The target is an XRE family transcriptional regulator from Bifidobacterium: MTKELGERIRTLMGEYGITQTQLAKRADVSQSMISKYISGVSEPRADTLANIATVLHTTSAELLGQQKPTIATQYGMVLGFCARHGGDLSEEDVSELITTLLESRRKGPDGPIR

The starting antibody Fv, with heavy (HC) and light (LC) chains each numbered sequentially: VH: QVQLVQSGAEVKKPGSSVKVSCKASGGSLTGFTVSWVRQAPGQGLEYLGWIDMRDGYTKYNEKFKGRVTITADKSTSTAYMELSSLRSEDTAVYYCARSLSYRLLRSPSLNYWGQGTMVTVSS VL: DVVMTQSPLSLPVTLGQPASISCRSSQSLVDSNGVTYLYWFQQRPGQSPRRLIYKVSHRSSGVPDRFSGSGSGTDFTLKISRVEAEDVGVYYCMQSLGGSVTFGQGTKLEIK

A model of the two together, with the target as the first chain:
Amino acid sequence: MTKELGERIRTLMGEYGITQTQLAKRADVSQSMISKYISGVSEPRADTLANIATVLHTTSAELLGQQKPTIATQYGMVLGFCARHGGDLSEEDVSELITTLLESRRKGPDGPIR
Amino acid sequence: QVQLVQSGAEVKKPGSSVKVSCKASGGSLTGFTVSWVRQAPGQGLEYLGWIDMRDGYTKYNEKFKGRVTITADKSTSTAYMELSSLRSEDTAVYYCARSLSYRLLRSPSLNYWGQGTMVTVSS
Amino acid sequence: DVVMTQSPLSLPVTLGQPASISCRSSQSLVDSNGVTYLYWFQQRPGQSPRRLIYKVSHRSSGVPDRFSGSGSGTDFTLKISRVEAEDVGVYYCMQSLGGSVTFGQGTKLEIK
């Protein structure tokens, strides 16, 4: 659970372009504690987990692995990545991003978050 | 076209360490995942691990855990792979490969490769 | 560990004829969202590997349409509809489910 939680936090940080410094500041948590949560050394309390989830545009349930990411989450991740890194993307990178989004739409079991 | 440029060939003695670098020739690796793969002479491809260049998160092949260290220098947009306690069977070409963000693809896809770095371990 | 098994390991082919390479995984490569993490690479003599196919069937940019990938679950195939001289090399399948990467043994394609 602790390692899996840390991996999900790291995953969502990259997906929304939120740095460790930004996550720490916005969730009101020290950078050292964020590092421990990501590495799986420590587990955040429920209130800290909820703050982290809010910053990462998700829920505590998703971070705990109790709910799959939605198509809306995937779309937001692609848009955020393009905004931050568009200058470094090749045409192949763009094609692969589009393919990834379309496959997530076909395979998403629950539809978009409202 | 994206090209990954690796550091030059190395000749090492058993028991020593080697550190290989990987950098994009134009642009930045910051938004991407860098993987390391090796190929012994006449053999197939063997995966070592990967690093997310933005946050430094690493995942290693357990076979090499304890001997391989993958790092990133964010200021220079350079990835490094260091292999310690070298043996003759570590003689191989070491490749880096770039993938789009681990999270967008949910796994490394290795769409761009470096030229390779020959590491020779001999007594 | 997911074991990737290719067959054949050596594939002599006459120019202009089709070629087919099989790759089998020791467990399903499908994640909880239904995405399948199977890739094909080509390594020409003396060169770095090049990705041909991602996620089972999608050709990478610049890959000729004579290359196609198919399969599901644990059984996958790379096909070359008409082999050309430039296709000589070693072909690898790769899985990356869950971020843990393994390669097949490679299939050496040669012109008879």

All structures and binding effects described here are computed rather than measured.

The first design, HC p.Gly31His + HC p.Phe32His + LC p.Ser57Arg, is predicted to bind about as well as the start. HC His31 packs against target Phe81, His85 and Asp88, which glycine hardly reaches, and LC Arg57 forms a salt bridge with target Glu103, though near the like charge of target Arg106. HC His32 trades packing on target Asp88 and Leu89 for a hydrogen bond to Asp93. The pose shifts, and gains and losses may cancel.

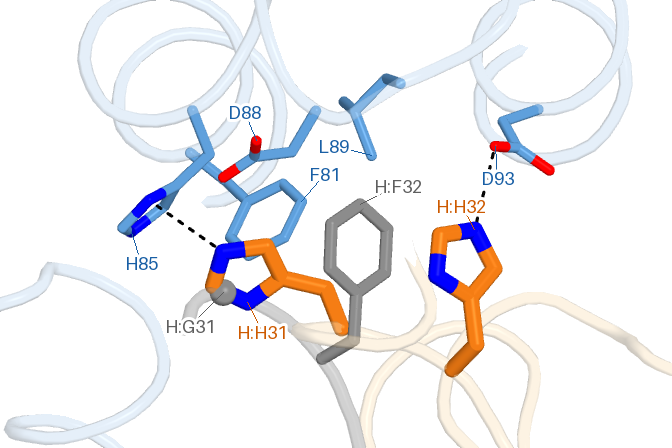
HC p.Gly31His + HC p.Phe32His near target Phe81, His85, Asp88, Leu89 and Asp93, with old side chains gray, new ones orange and target residues blue. Only one of the repeated predictions is pictured each time, with dashes for its possible hydrogen bonds; the text goes by what most predictions agree on, which may be fewer bonds.

Scored against the start, HC p.Asp55Gln + LC p.Asn33Glu has equivalent predicted binding. Neither residue at HC 55 holds a steady contact. LC Glu33 settles against target Lys107, which asparagine only grazes, but the complementary charges bring no evident benefit.

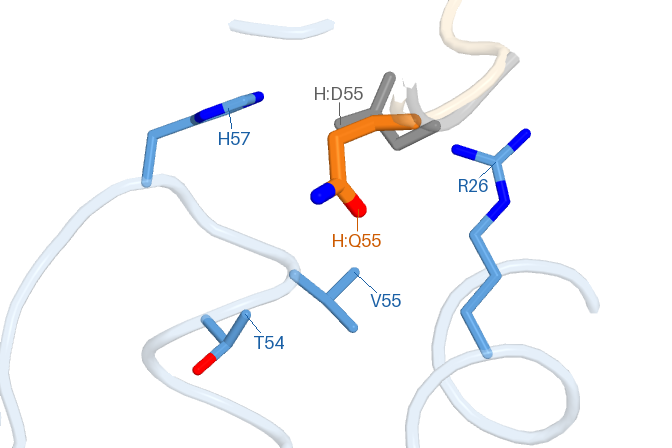
HC p.Asp55Gln near target Arg26, Thr54, Val55 and His57, with the old binder overlaid on the new pose.

Here HC p.Leu104Val + LC p.Ser60Asp keeps modelled binding steady. The shorter HC Val104 retains target Phe81 and Leu97 but gives up Met77 and Val78. LC Asp60 puts a negative charge beside target Glu92, which loses its salt bridge to LC Arg51. The contacts do not explain why this is tolerated.

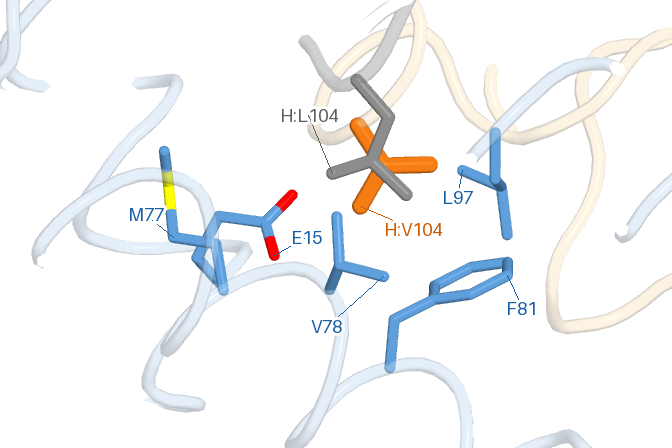
HC p.Leu104Val among target Met77, Val78, Phe81 and Leu97.

For HC p.Arg54Trp + HC p.Arg103Phe, the computed call is no difference. In a shifted pose, HC 103 moves from target Leu12 to Glu15 and Phe81. HC Trp54 merely brushes target Gly14 and His85, so its large ring probably buries little surface.

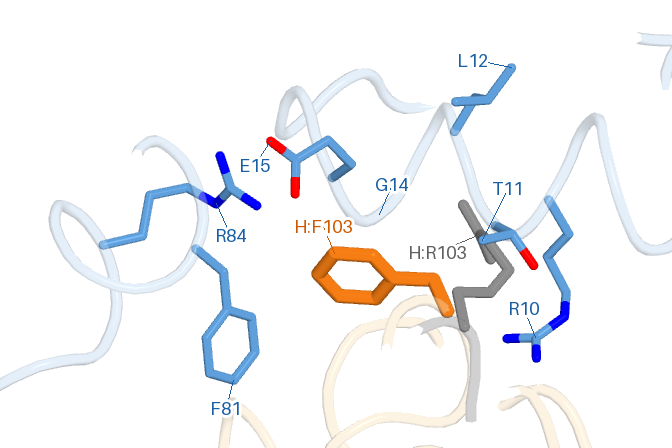
HC p.Arg103Phe near target Leu12, Glu15 and Phe81.

The HC p.Ser28Arg + LC p.His58Ala design is expected to bind on a par with the start. HC Arg28 keeps the backbone hydrogen bond to target Asp88 and adds a salt bridge. LC Ala58 loses histidine's contacts with target Thr99 and Glu103, which may offset that gain.

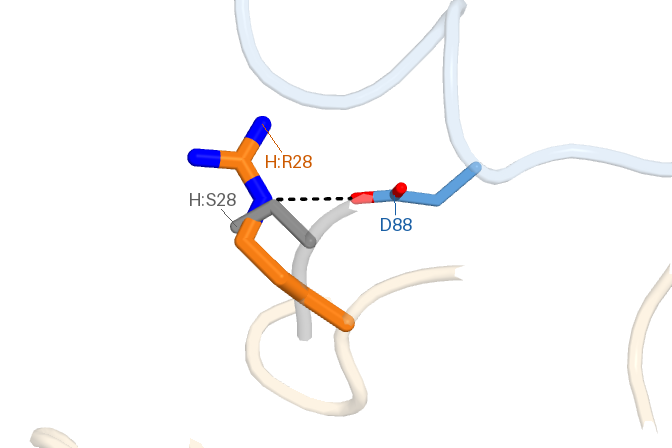
HC p.Ser28Arg beside target Asp88.

Still compared with the start, HC p.Ser101Thr + HC p.Leu104Val + LC p.Tyr54Trp is judged equivalent in predicted binding. HC Thr101 makes no steady contact, and HC Val104 loses most of leucine's hydrophobic packing. LC Trp54 stays against target Glu96 and Thr99 without tyrosine's hydrogen bond to Thr99. Neither that bond nor the leucine seems essential here.

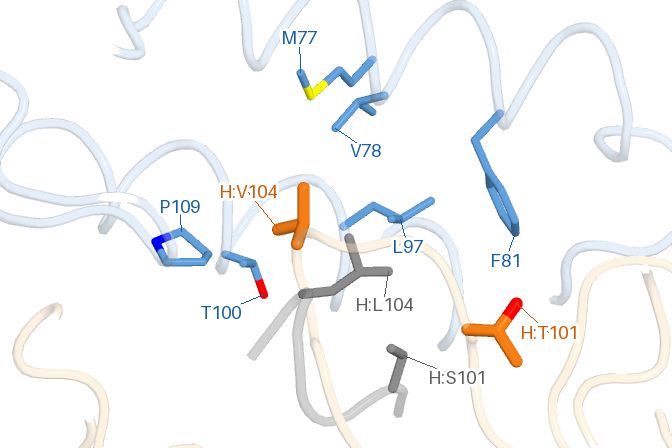
HC p.Leu104Val + HC p.Ser101Thr near target Met77, Val78, Phe81, Leu97 and Thr100.

Here HC p.Gly31Phe + HC p.Ser107Thr + LC p.Val35Ile raises predicted binding and becomes the best design so far. HC Phe31 lays a ring against target Phe81 and His85, where glycine offers no side chain. LC Ile35 reaches target Thr100 and Ser104, whereas valine only skims Glu103, and HC Thr107 grazes target Tyr16. The pose shifts: HC Tyr57 meets target Gln22 and Arg26, while HC Leu104 leaves target Met77, Val78 and Phe81 for Thr100 and Leu101. Broader packing plausibly helps, though no single swap can be credited.

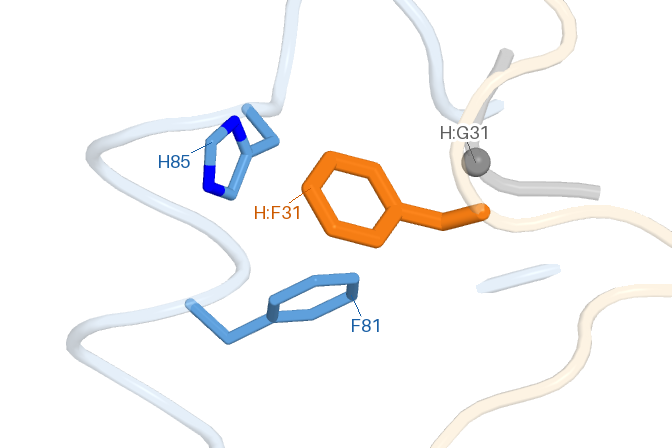
HC p.Gly31Phe beside target Phe81 and His85, with the old binder overlaid on the new pose.

For HC p.Tyr57Ile + HC p.Leu104Phe, added to that design, the computed call is better, and both swaps carry forward. HC Ile57 keeps target Arg26 and finds a hydrophobic partner in Ile18, while HC Phe104 rests on target Leu101. HC Trp50 gains target Tyr16, and the backbones of HC Asp55 and HC Thr58 bond to target Arg26 and Gln22. Closer seating of CDR-H2 may outweigh two lost salt bridges, to target Arg26 and Glu96.

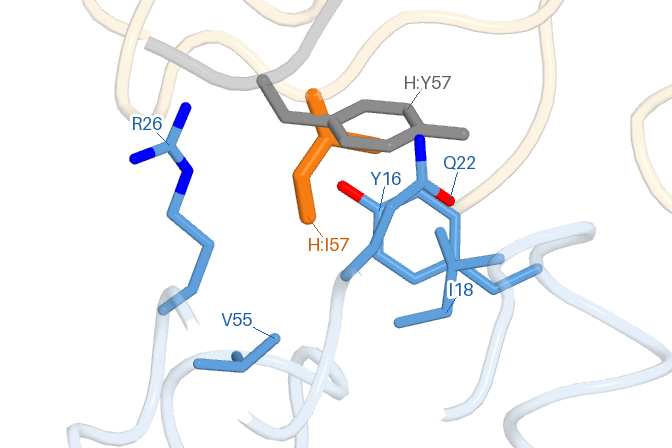
HC p.Tyr57Ile among target Tyr16, Ile18, Gln22 and Arg26.

The HC p.Ile57Glu + HC p.Arg98Gly + HC p.Ser109Met design is predicted to bind far more weakly than the best design so far. No reliable pose emerges, so only the old contacts offer clues. The swaps put a charge where isoleucine meets target Ile18, and remove the side chains that bond to target Asp93 and Glu96. Any of these could matter.

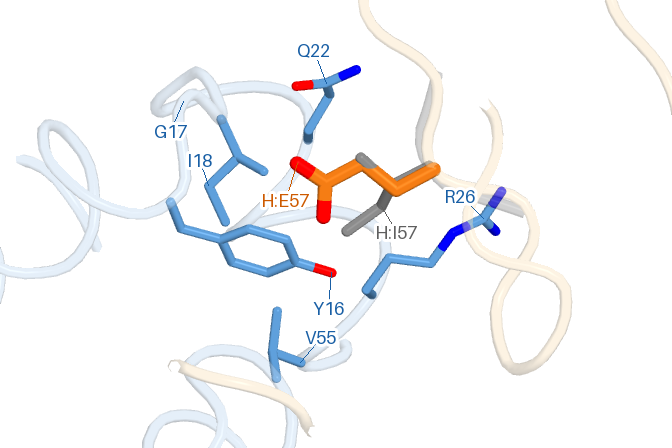
HC p.Ile57Glu near target Ile18, Gln22 and Arg26, with the variant overlaid on the earlier design's pose.

Scored against the same design, HC p.Arg103Tyr + HC p.Leu105Phe + LC p.Gly98Glu has far worse predicted binding. HC Tyr103 exchanges a salt bridge with target Glu62 for packing on Met77. HC Phe105 keeps target Thr100 but loses Glu96 and Leu97, and the pose shifts. LC Glu98 loses glycine's backbone hydrogen bond to target Glu15, perhaps because a larger, acidic residue fits poorly beside another acid.

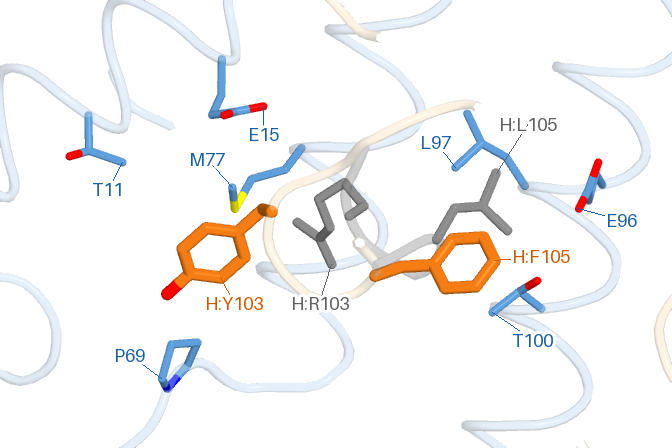
HC p.Arg103Tyr + HC p.Leu105Phe near target Met77, Glu96, Leu97 and Thr100, with the old binder overlaid on the new pose.

Here HC p.Asp52Asn + HC p.Arg54Lys raises modelled binding and becomes the best design so far. HC Asn52 keeps the hydrogen bond to target Tyr16, HC Lys54 drops arginine's bonds to target Thr54 and His57, and the HC Arg103 backbone gains one to target His57. A neutral amide may be cheaper to bury than a carboxylate, but the contacts do not clearly explain the gain.

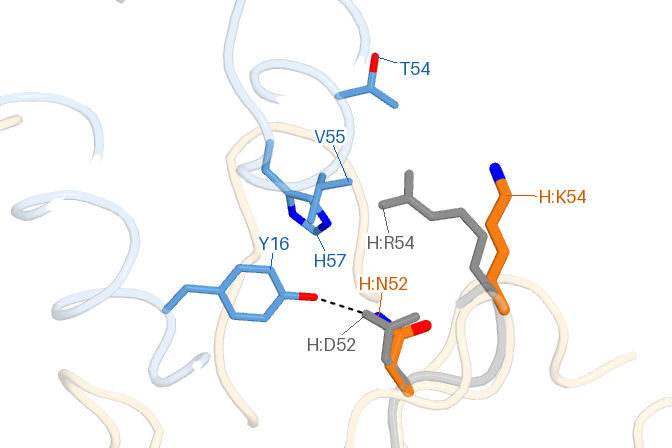
HC p.Asp52Asn + HC p.Arg54Lys near target Tyr16, Thr54, Val55 and His57.

For HC p.Arg106Gln + LC p.Ser61Tyr, the computed call is worse. HC Gln106 still lies against target Tyr16 and His57 and bonds to the latter, but lacks arginine's hydrogen bonds to the target backbone at Leu56 and His57. HC Trp50 and HC Asn52 also release target Tyr16. LC Tyr61 keeps serine's contacts with target Glu92, making the HC swap the likelier cause.

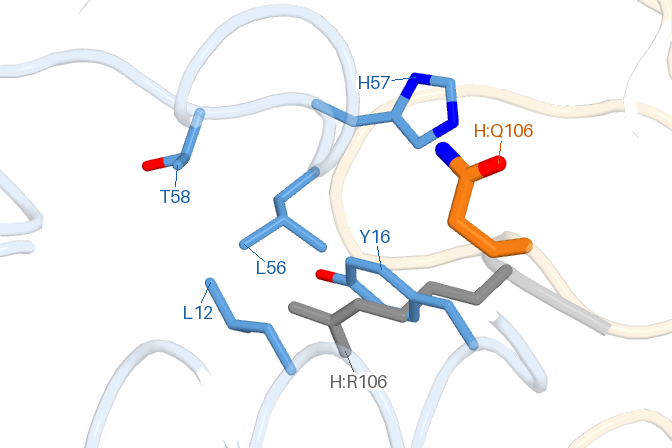
HC p.Arg106Gln beside target Tyr16, Leu56 and His57.

The HC p.Ser101His + HC p.Ser109Arg design is expected to be a far weaker binder. HC His101 loses serine's slight contact with target Tyr16 and His57, while HC Arg109 turns a hydrogen bond with target Glu96 into a salt bridge. Contacts with target Gly17, Arg26 and His57 disappear elsewhere, suggesting that the added bulk unsettles the loops despite the favorable charge pairing.

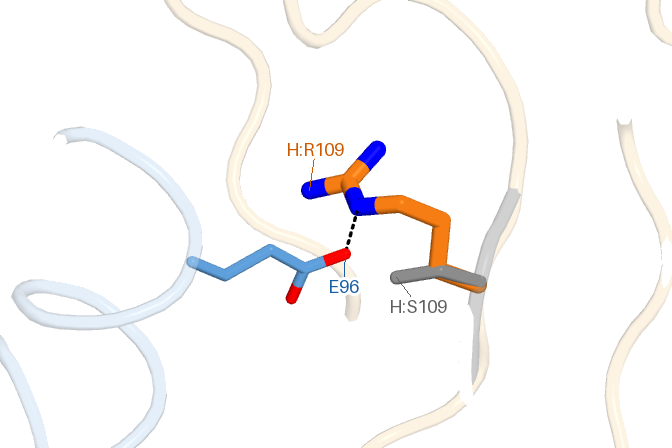
HC p.Ser109Arg beside target Glu96, with the old binder overlaid on the new pose.

Set against the best design so far, HC p.Gly27Tyr + HC p.Ser101Arg + HC p.Tyr102Val is judged worse in predicted binding. HC Tyr27 gains packing on target Asp88, and HC Val102 retains target Phe81 and Leu97. HC Arg101 engages target Tyr16, but HC Trp50 and HC Asn52 lose it, and HC Arg103 loses its bond to target His57. The new contact may displace more useful ones.

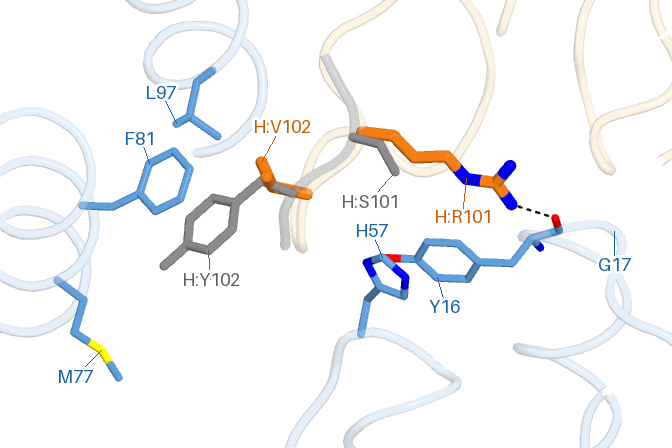
HC p.Ser101Arg + HC p.Tyr102Val near target Tyr16, His57, Phe81 and Leu97.

Here HC p.Arg103His + HC p.Arg106Asn + LC p.Tyr54His sharply lowers predicted binding. HC 103 leaves target His57 for Met77, and the short HC Asn106 keeps none of arginine's hold on target Tyr16, Leu56 and His57. LC His54 still touches target Glu96 and Thr99 but loses the hydrogen bond. Detachment around target His57 is a plausible cause.

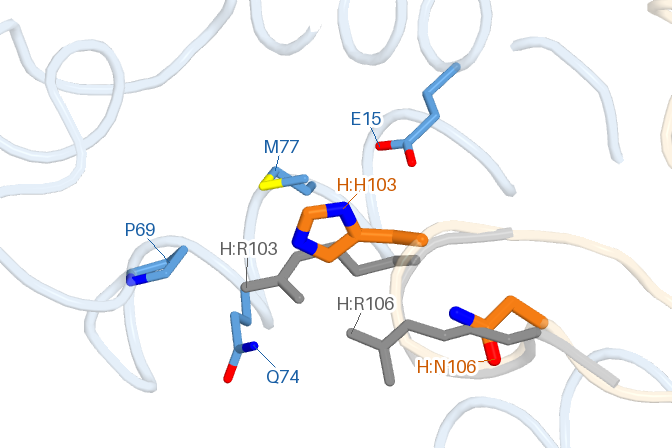
HC p.Arg103His + HC p.Arg106Asn near target Glu15, Pro69, Gln74 and Met77, with the old binder overlaid on the new pose.

For HC p.Arg106Glu + LC p.Tyr54His, the computed call is far worse. HC Glu106 makes no steady contact, and its carboxylate cannot donate the hydrogen bonds that arginine gives the target backbone. CDR-H2 contacts with target Tyr16 and Arg26 also fall away. LC His54 again lacks the bond to target Thr99, and its share of the loss cannot be separated.

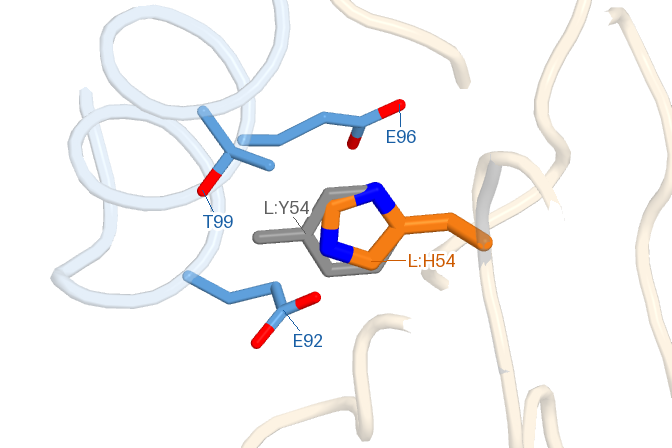
LC p.Tyr54His near target Glu92, Glu96 and Thr99, with the old binder overlaid on the new pose.

The best design overall is HC p.Gly31Phe + HC p.Asp52Asn + HC p.Arg54Lys + HC p.Tyr57Ile + HC p.Leu104Phe + HC p.Ser107Thr + LC p.Val35Ile. It is predicted to bind far better than the start, with moderate confidence in the modelled interface.

Its sequence: VH: QVQLVQSGAEVKKPGSSVKVSCKASGGSLTFFTVSWVRQAPGQGLEYLGWINMKDGITKYNEKFKGRVTITADKSTSTAYMELSSLRSEDTAVYYCARSLSYRFLRTPSLNYWGQGTMVTVSS VL: DVVMTQSPLSLPVTLGQPASISCRSSQSLVDSNGITYLYWFQQRPGQSPRRLIYKVSHRSSGVPDRFSGSGSGTDFTLKISRVEAEDVGVYYCMQSLGGSVTFGQGTKLEIK

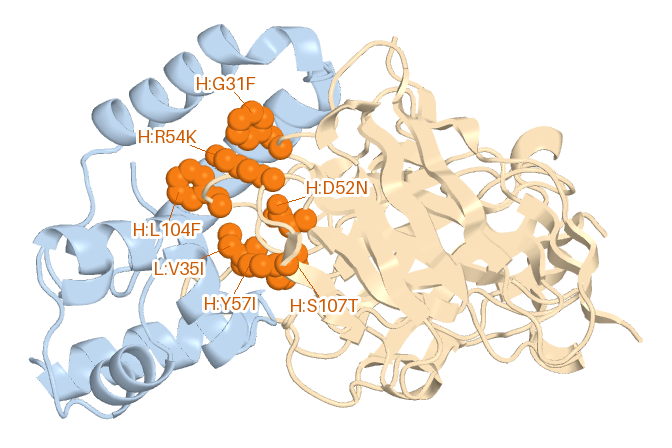
The final complex, with the target pale blue, the binder pale orange and side chains that differ from the start as orange spheres.

The predictions favor a binder that covers three parts of this target. The largely hydrophobic surface around target Phe81, Leu89, Leu97 and Leu101 takes aromatic or aliphatic side chains: HC Phe31, Phe32, Leu100, Tyr102, Phe104 and Leu105, with LC Ile35 at its edge. The acidic stretch of target Glu92, Asp93 and Glu96 takes positive charges and small hydrogen bond donors, supplied by HC Arg98, LC Arg51, HC Ser109 and HC Asn111. Around target Tyr16, Ile18 and His57, the models favor a ring at HC 50, a neutral amide at HC 52, a branched hydrophobe at HC 57 and arginine at HC 106.

Because swaps always come in groups, the cautions are inferences. The predictions argue against replacing HC Arg106 or HC Arg98, putting an acid at HC 57 or LC 98, and placing bulky residues at HC 101 or HC 109. New salt bridges do not reliably help, and predicted binding tends to fall when the network around target Tyr16 and His57 is disturbed.